The binder covers a patch of strands and neighboring loops on a DUF2845 domain-containing protein from an unclassified Pseudomonas, where greasy side chains lie between charged ones. All structures and outcomes here are computed predictions, with no affinity measurements behind them.

Target: MKLNIWMIGVALMLAASGNDQASMRCASGLIDEGDTISAVVSRCGQPANRRVSAPAVNADGVQAYKSVTVEDWVYGPANGLYQYLRFIDGKLVSIRSARK

Starting binder, 69 residues: SSDYSDEELEEIIKEAARRNPEIARLLKELKKLGVSSYSKFVKGVFRNYKNDPEVLIYIFKRRIRYLQQ

Co-folded model of the target and the binder:
Amino acid sequence: MKLNIWMIGVALMLAASGNDQASMRCASGLIDEGDTISAVVSRCGQPANRRVSAPAVNADGVQAYKSVTVEDWVYGPANGLYQYLRFIDGKLVSIRSARK
Amino acid sequence: SSDYSDEELEEIIKEAARRNPEIARLLKELKKLGVSSYSKFVKGVFRNYKNDPEVLIYIFKRRIRYLQQ
């Protein structure tokens, strides 16, 4: 059976409207990539939205091979600015901002 | 779901490397450290995270750091 392999891998990469940044100013200090969830909450408070993706599990309920916990947080809007944070295994790995 | 044949996983890996230069770079670094791009480790990670490049990148960087110790 021939899969149409270009269909699997051909997602057009549309330009993202957000800006990647290594640090972010919050009310109680700066946060940087590598900071823990607790440090970010301490400096920035609770996010307006928080989504937690638990590690993948197999059908038997055992954690899948090399799976991780991902958290996606949103701060804002503040003057139209939204800030999107991603944590993997409790470490801040990206900060993106966008205005609406 | 996550049930892919080996052939399907290998094509997923190839396409991810074509579309994402950082993934391509990390797979090359893993290969230099003795981890084939189609190894059980790489296939296993792609089985679960093929649609999340940031997770793929995180996991591969972590493995490279471990192997360089």

At the outset, binder helix 3 lies along the target loop from Tyr65 to Val68, with Tyr49 hydrogen bonding to the Val68 backbone. Helix 4 covers the target's Val68, Ile88 and Val93. Around them, the binder's Asp52 and Glu54 pair with target Arg86, and its Arg62 pairs with target Asp89. Each step changes the parent sequence, meaning the best design so far, and is judged against it. Changed residues always belong to the binder.

Step 1, Arg19Tyr/Tyr58Phe, gives a better predicted binder. Position 19, in helix 1, has no steady target contact with either side chain. Position 58, in helix 4, rests on target Ile88 and Val93 before and after, and dropping the hydroxyl plausibly suits these nonpolar partners. Binder Asn48 also gains contact with target Ala56, while binder Val55 loses Val68. This step alone cannot divide the credit, and both changes are carried forward.

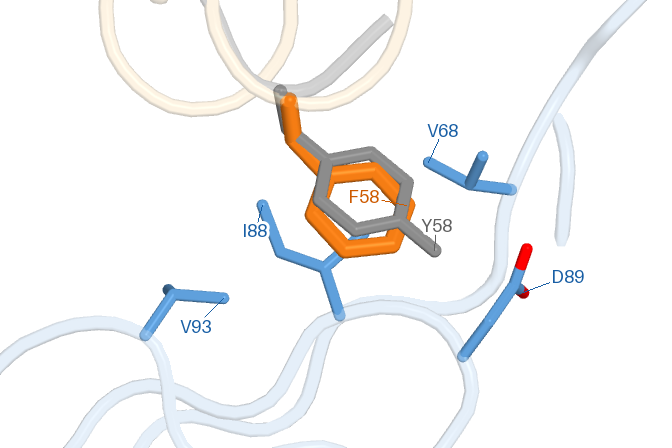
Tyr58Phe beside target Val68, Ile88, Asp89 and Val93, with the old side chain gray, the new one orange and target residues blue. Here and below, any dashes link polar atoms that lie close in one sampled model; only those that persist from model to model count as bonds in the text.

Step 2, Glu54Phe, is predicted to destabilize the complex severely. In the parent sequence this helix 4 glutamate forms salt bridges with target Arg86 and Arg96 and a hydrogen bond to Ser94. Phenylalanine can supply none of these, which probably explains why no reliable binding arrangement emerges.

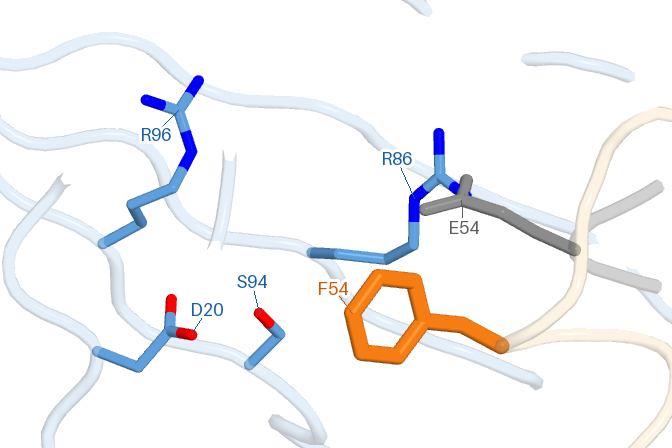
Glu54Phe with target Arg86, Ser94 and Arg96.

With Phe58Asp/Arg63Gln, step 3 produces a far poorer predicted binder that cannot be placed on the target with confidence. Glutamine removes a helix 4 positive charge near target Lys66, which seems harmless. Aspartate is the likelier culprit, since it replaces a ring lying on Ile88 and Val93 with a short, charged group, but the two are not tested apart.

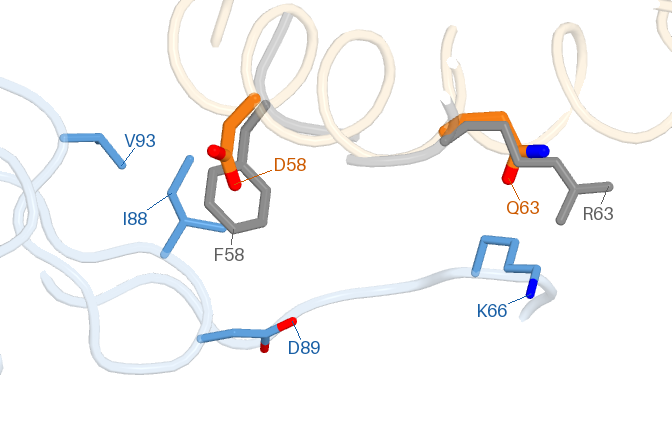
Phe58Asp/Arg63Gln laid onto the earlier pose, with target Lys66, Ile88, Asp89 and Val93.

Step 4 combines Glu54Gln/Phe58Tyr, and the predicted complex is less stable. Glutamine manages only a hydrogen bond to target Arg86, giving up both salt bridges and the bond to Ser94. The binder shifts, and its Tyr58 lies on target Val68 and Ile88 instead of reaching Val93. Lost charge pairing and the returning hydroxyl may both contribute.

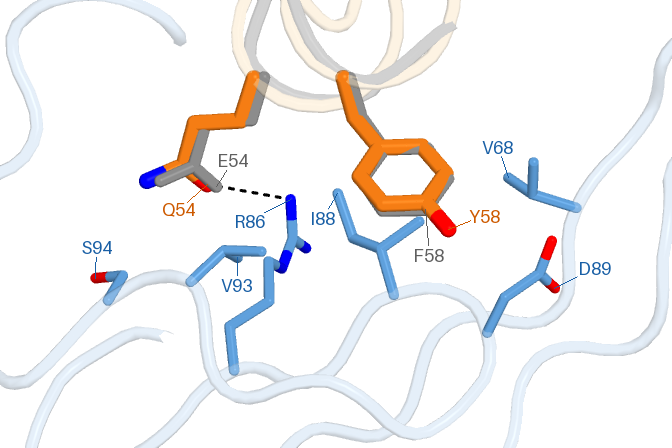
Glu54Gln/Phe58Tyr with the old binder laid onto the new pose, beside target Val68, Arg86, Ile88, Val93 and Ser94.

Step 5, Tyr19Arg, leaves predicted binding about the same. Neither residue holds a target contact, though binder Val55 regains Val68. This variant is simply the starting design with Phe58, so it points to Tyr58Phe as the source of the gain in step 1. The parent sequence keeps Tyr19.

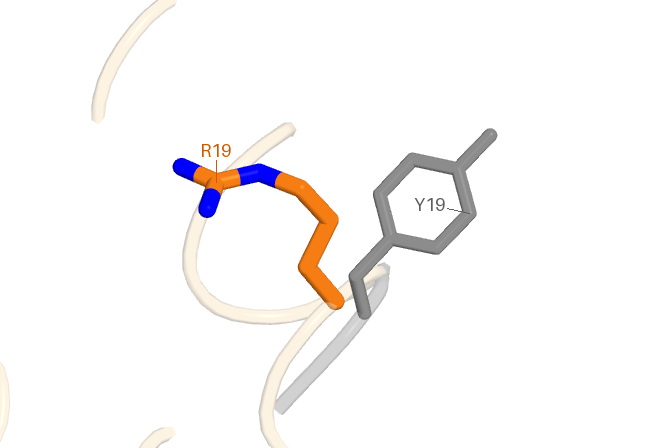
Tyr19Arg, with no target residue near enough to draw.

In step 6, Val55Trp/Arg62His makes a much poorer predicted binder, with no dependable pose. Both positions are in helix 4. Val55 sits against target Ile88, where tryptophan may be too bulky. Arg62 forms a salt bridge with target Asp89, which a shorter, mostly neutral histidine is unlikely to maintain. Either could be responsible.

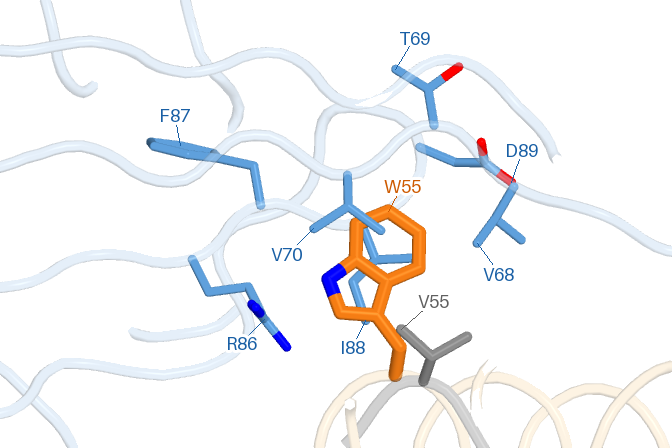
Val55Trp laid onto the earlier pose, with target Val68, Val70, Arg86, Ile88 and Asp89.

Leu9Ile, step 7, neither stabilizes nor destabilizes the predicted complex appreciably. The pose moves, but this helix 1 position makes no lasting target contact with either isomer. Leucine stays.

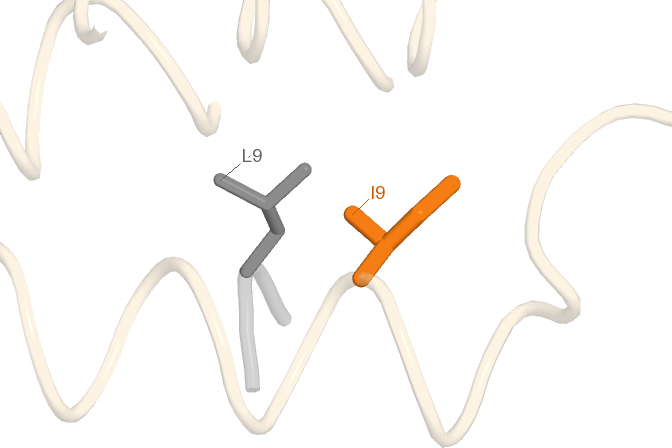
Leu9Ile with the old binder laid onto the new pose and no target residue within drawing range.

Step 8, Phe41Ile, is predicted to stabilize the complex. The helix 3 phenylalanine touches target Tyr65 and Lys66, whereas isoleucine touches only Tyr65, and the binder's Val45 recovers its starting contact with Lys66. The smaller side chain may let the helix settle more comfortably against this loop. Ile41 joins the parent sequence.

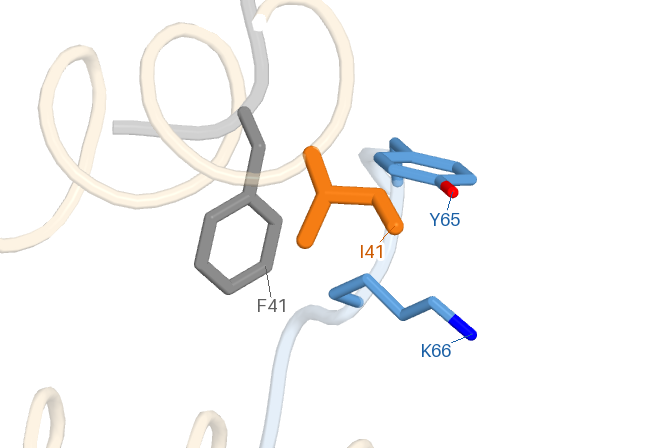
Phe41Ile beside target Tyr65 and Lys66.

Step 9 tries Ile59Ser and yields a poorer predicted binder. Isoleucine in helix 4 presses against target Val68, while serine hardly reaches it. The likely cost is the loss of nonpolar cover for that valine.

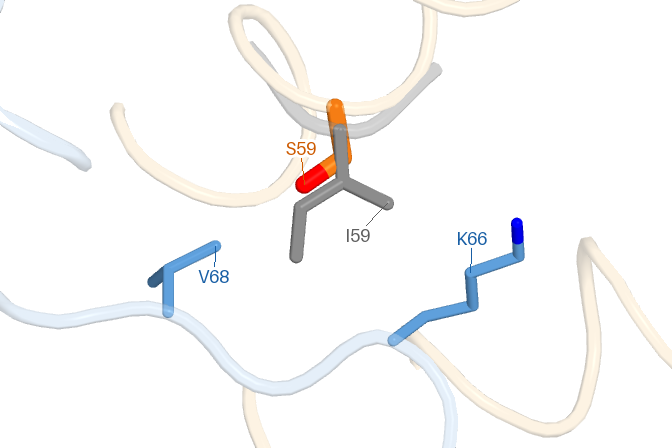
Ile59Ser beside target Lys66 and Val68.

Step 10 applies Tyr19Arg with Ile41 now present, and it is predicted to destabilize the complex. Position 19 still has no steady partner on the target, so direct contacts do not explain the result. The pose shifts: binder Glu54 adds packing on Arg86 and Phe58 reaches Val68, but Val45 loses Lys66. A change that is neutral in one background need not be neutral in another.

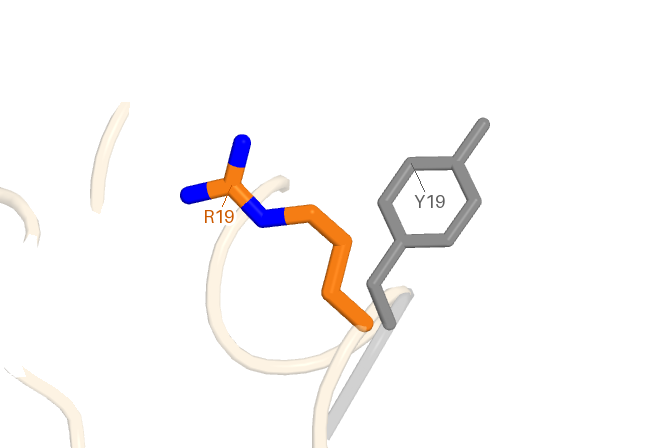
Tyr19Arg with the old binder laid onto the new pose and no target residue close enough to show.

Val45Tyr, in step 11, gives a far poorer predicted binder. Valine in helix 3 lies against target Lys66. Tyrosine instead leans on Tyr65 and hydrogen bonds to its backbone, and binder Arg63 no longer sits near Lys66. Those sound like gains, but the large ring may disturb the close fit to this loop.

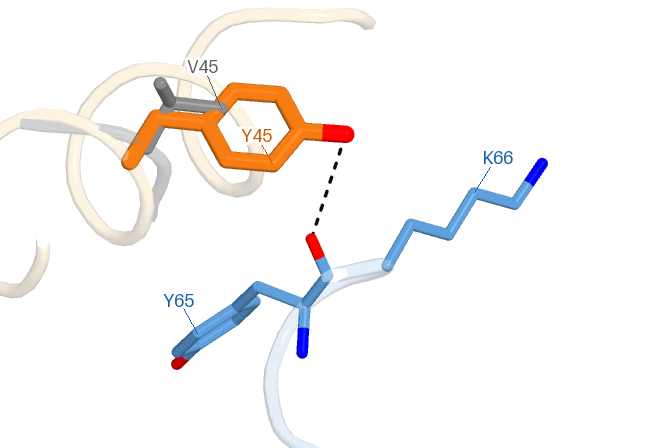
Val45Tyr beside target Tyr65 and Lys66.

Step 12, Asn48Ile/Ile59Tyr, sharply destabilizes the predicted complex, leaving no trustworthy pose. In the parent sequence, Asn48 of helix 3 touches target Ala56 and Ile59 covers Val68. Losing the polar amide could hurt, as could forcing a ring into an isoleucine's space.

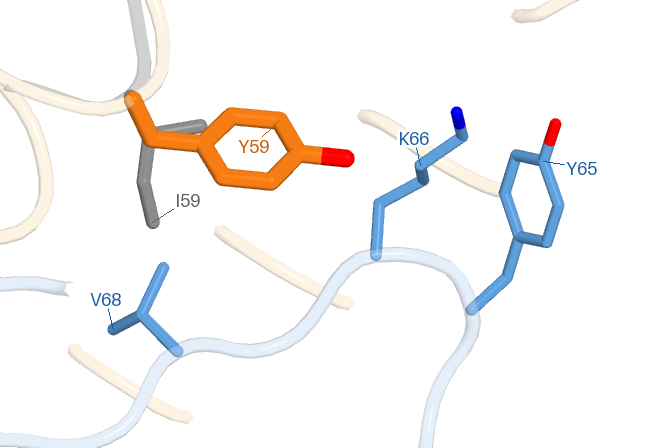
Ile59Tyr with target Tyr65, Lys66 and Val68.

Step 13, Asn51Met, is also a much poorer predicted binder, and its position on the target is uncertain. Asn51 has no steady target contact, so lost contacts cannot account for this. It lies in the loop between helices 3 and 4, and since asparagine often supports tight turns, it may help position both.

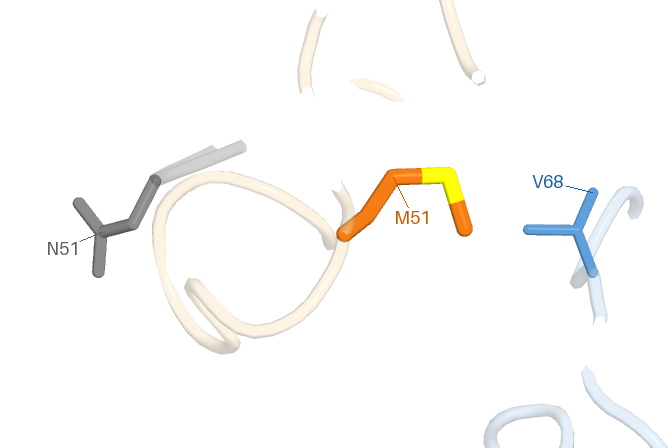
Asn51Met laid onto the earlier pose, with target Val68.

For step 14 the changes are Asn48Gln/Ile59Tyr, predicted to destabilize the complex greatly. Again no convincing pose appears, even though glutamine retains an amide at the position facing target Ala56. Suspicion falls on the tyrosine shared with step 12, which may crowd Val68, but Asn48 is replaced in both variants and could matter too.

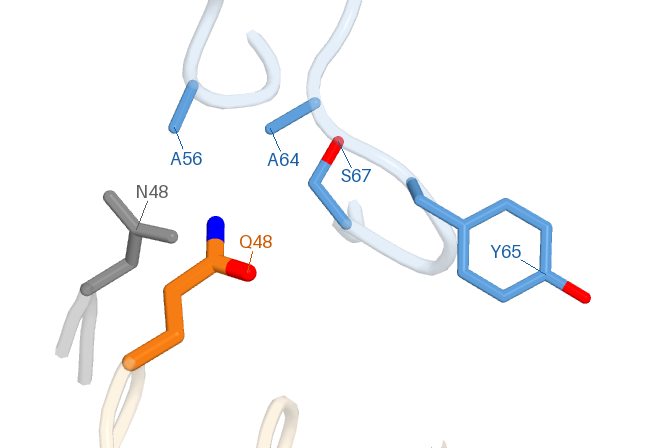
Asn48Gln with target Ala56, Ala64, Tyr65 and Ser67.

Step 15, Ser36Lys/Ser39Asp, makes a poorer predicted binder. Neither the loop position 36 nor the helix 3 position 39 holds a target contact before or after. The pose shifts and binder Val45 comes off target Lys66, so the new charges presumably act indirectly.

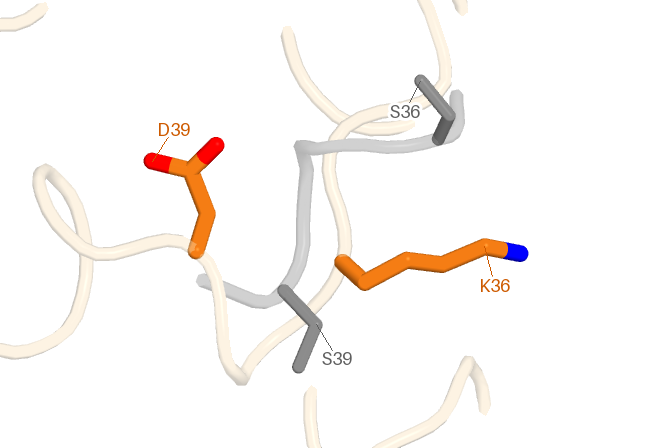
Ser36Lys/Ser39Asp with the old binder laid onto the new pose and no target residue near enough to draw.

In step 16, Ile12Leu/Asn48Asp lowers the predicted stability of the complex. Position 12, in helix 1, stays clear of the target. Aspartate still touches target Ala56, but brings a charge that alanine cannot pair with. Binder Val45 again loses Lys66, and the blame cannot be pinned on either change.

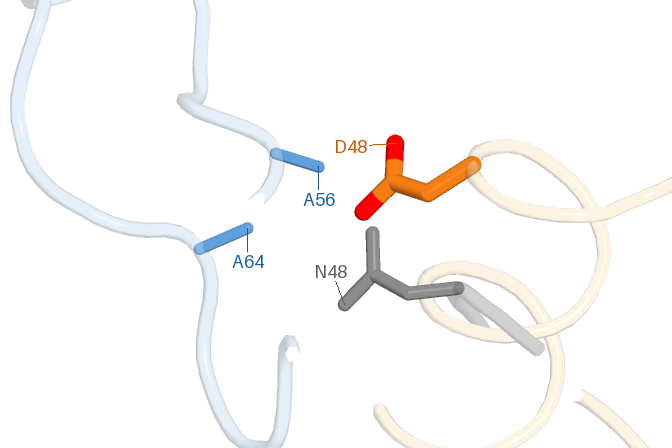
Asn48Asp beside target Ala56 and Ala64.

Step 17, Glu15Ile/Arg63Glu, gives a better predicted binder. Arg63 holds a positive charge near target Lys66, whereas glutamate packs against that lysine and forms a salt bridge with it. In helix 1, Glu15 has no steady partner, but isoleucine meets Ile5 and Ile8 of the target's hydrophobic N-terminal helix. More contacts follow there: binder Glu8 with target Ile5, Ile12 with Ile8, and Tyr19 with Met13. Both changes make chemical sense, neither is tested alone, and both enter the parent sequence.

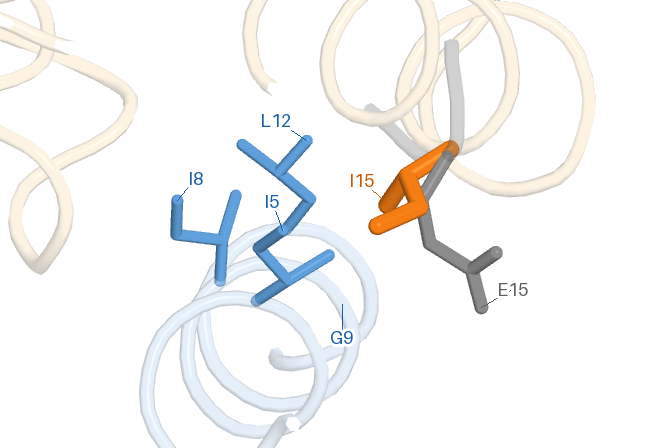
Glu15Ile with the old binder laid onto the new pose, beside target Ile5, Ile8, Gly9 and Leu12.

Step 18, Asn51Met/Ile59Ser, is predicted to destabilize the complex heavily. Asn51 now grazes target Met7 and Ala11, and methionine makes fuller contact with Ile8 and Ala11. However, Ser59 scarcely reaches target Val68, binder Ile15 loses Ile8, and binder Ile41 loses Tyr65. Each change is unfavorable alone in an earlier background, and the added packing evidently does not compensate.

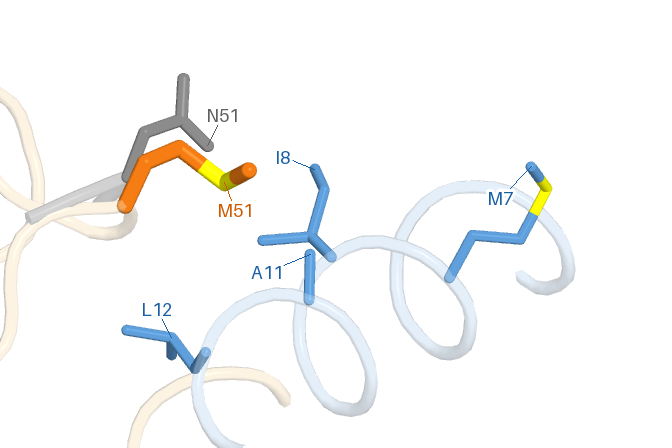
Asn51Met with target Met7, Ile8, Ala11 and Leu12.

With Ile12Leu, step 19 produces a poorer predicted binder. Ile12 now rests on target Ile8, a contact leucine fails to hold. Binder Ile15 also loses Ile8, Asn20 loses its hydrogen bond to the target's Leu12 backbone, and Val45 loses Lys66. Since the two isomers are similarly hydrophobic, shape seems to be what matters.

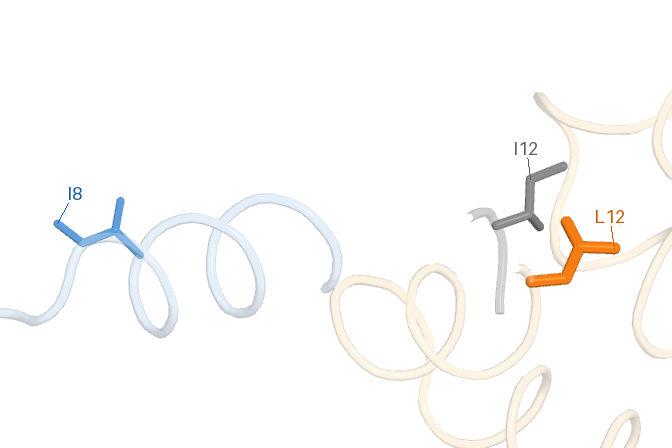
Ile12Leu beside target Ile8.

The best design overall comes from step 17 and carries Glu15Ile/Arg19Tyr/Phe41Ile/Tyr58Phe/Arg63Glu. It is a far better predicted binder than the starting design, and its interface is modelled with confidence.

Final binder: SSDYSDEELEEIIKIAARYNPEIARLLKELKKLGVSSYSKIVKGVFRNYKNDPEVLIFIFKREIRYLQQ

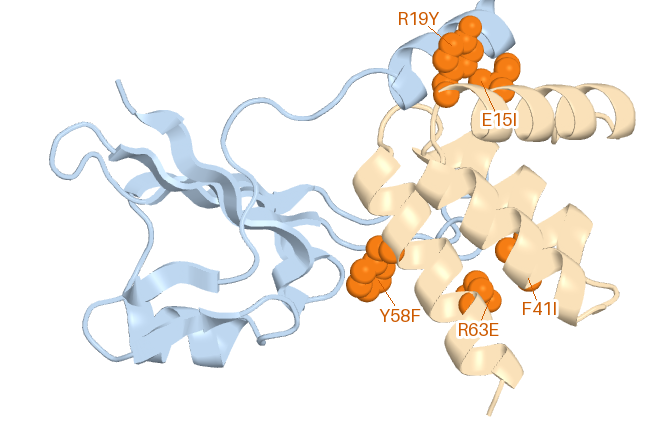
The whole final complex, with the target pale blue, the binder pale orange and side chains that differ from the start as orange spheres.

On this target, the predictions favor a nonpolar center ringed by complementary charges. The target's Val68, Ile88 and Val93 are best covered by phenylalanine at binder position 58, with compact aliphatic residues at 55 and 59. Around them, the favored pairings are binder Glu54 with Arg86 and Arg96, Asp52 with Arg86, Arg62 with Asp89, and Glu63 with Lys66. Along the target's Tyr65 to Val68 loop, the models prefer modest side chains, Ile41 and Val45, while Tyr49 keeps its backbone hydrogen bond throughout the best designs. The target's N-terminal helix offers a second hydrophobic surface, met by binder Ile12, Ile15 and Tyr19.

The predictions argue against removing the charge at binder position 54, putting small polar residues at 58 or 59, adding a ring at 45, or replacing Asn51 with methionine. Large rings at 55 and 59 and replacements of Asn48 also look risky, though that evidence comes only from paired changes.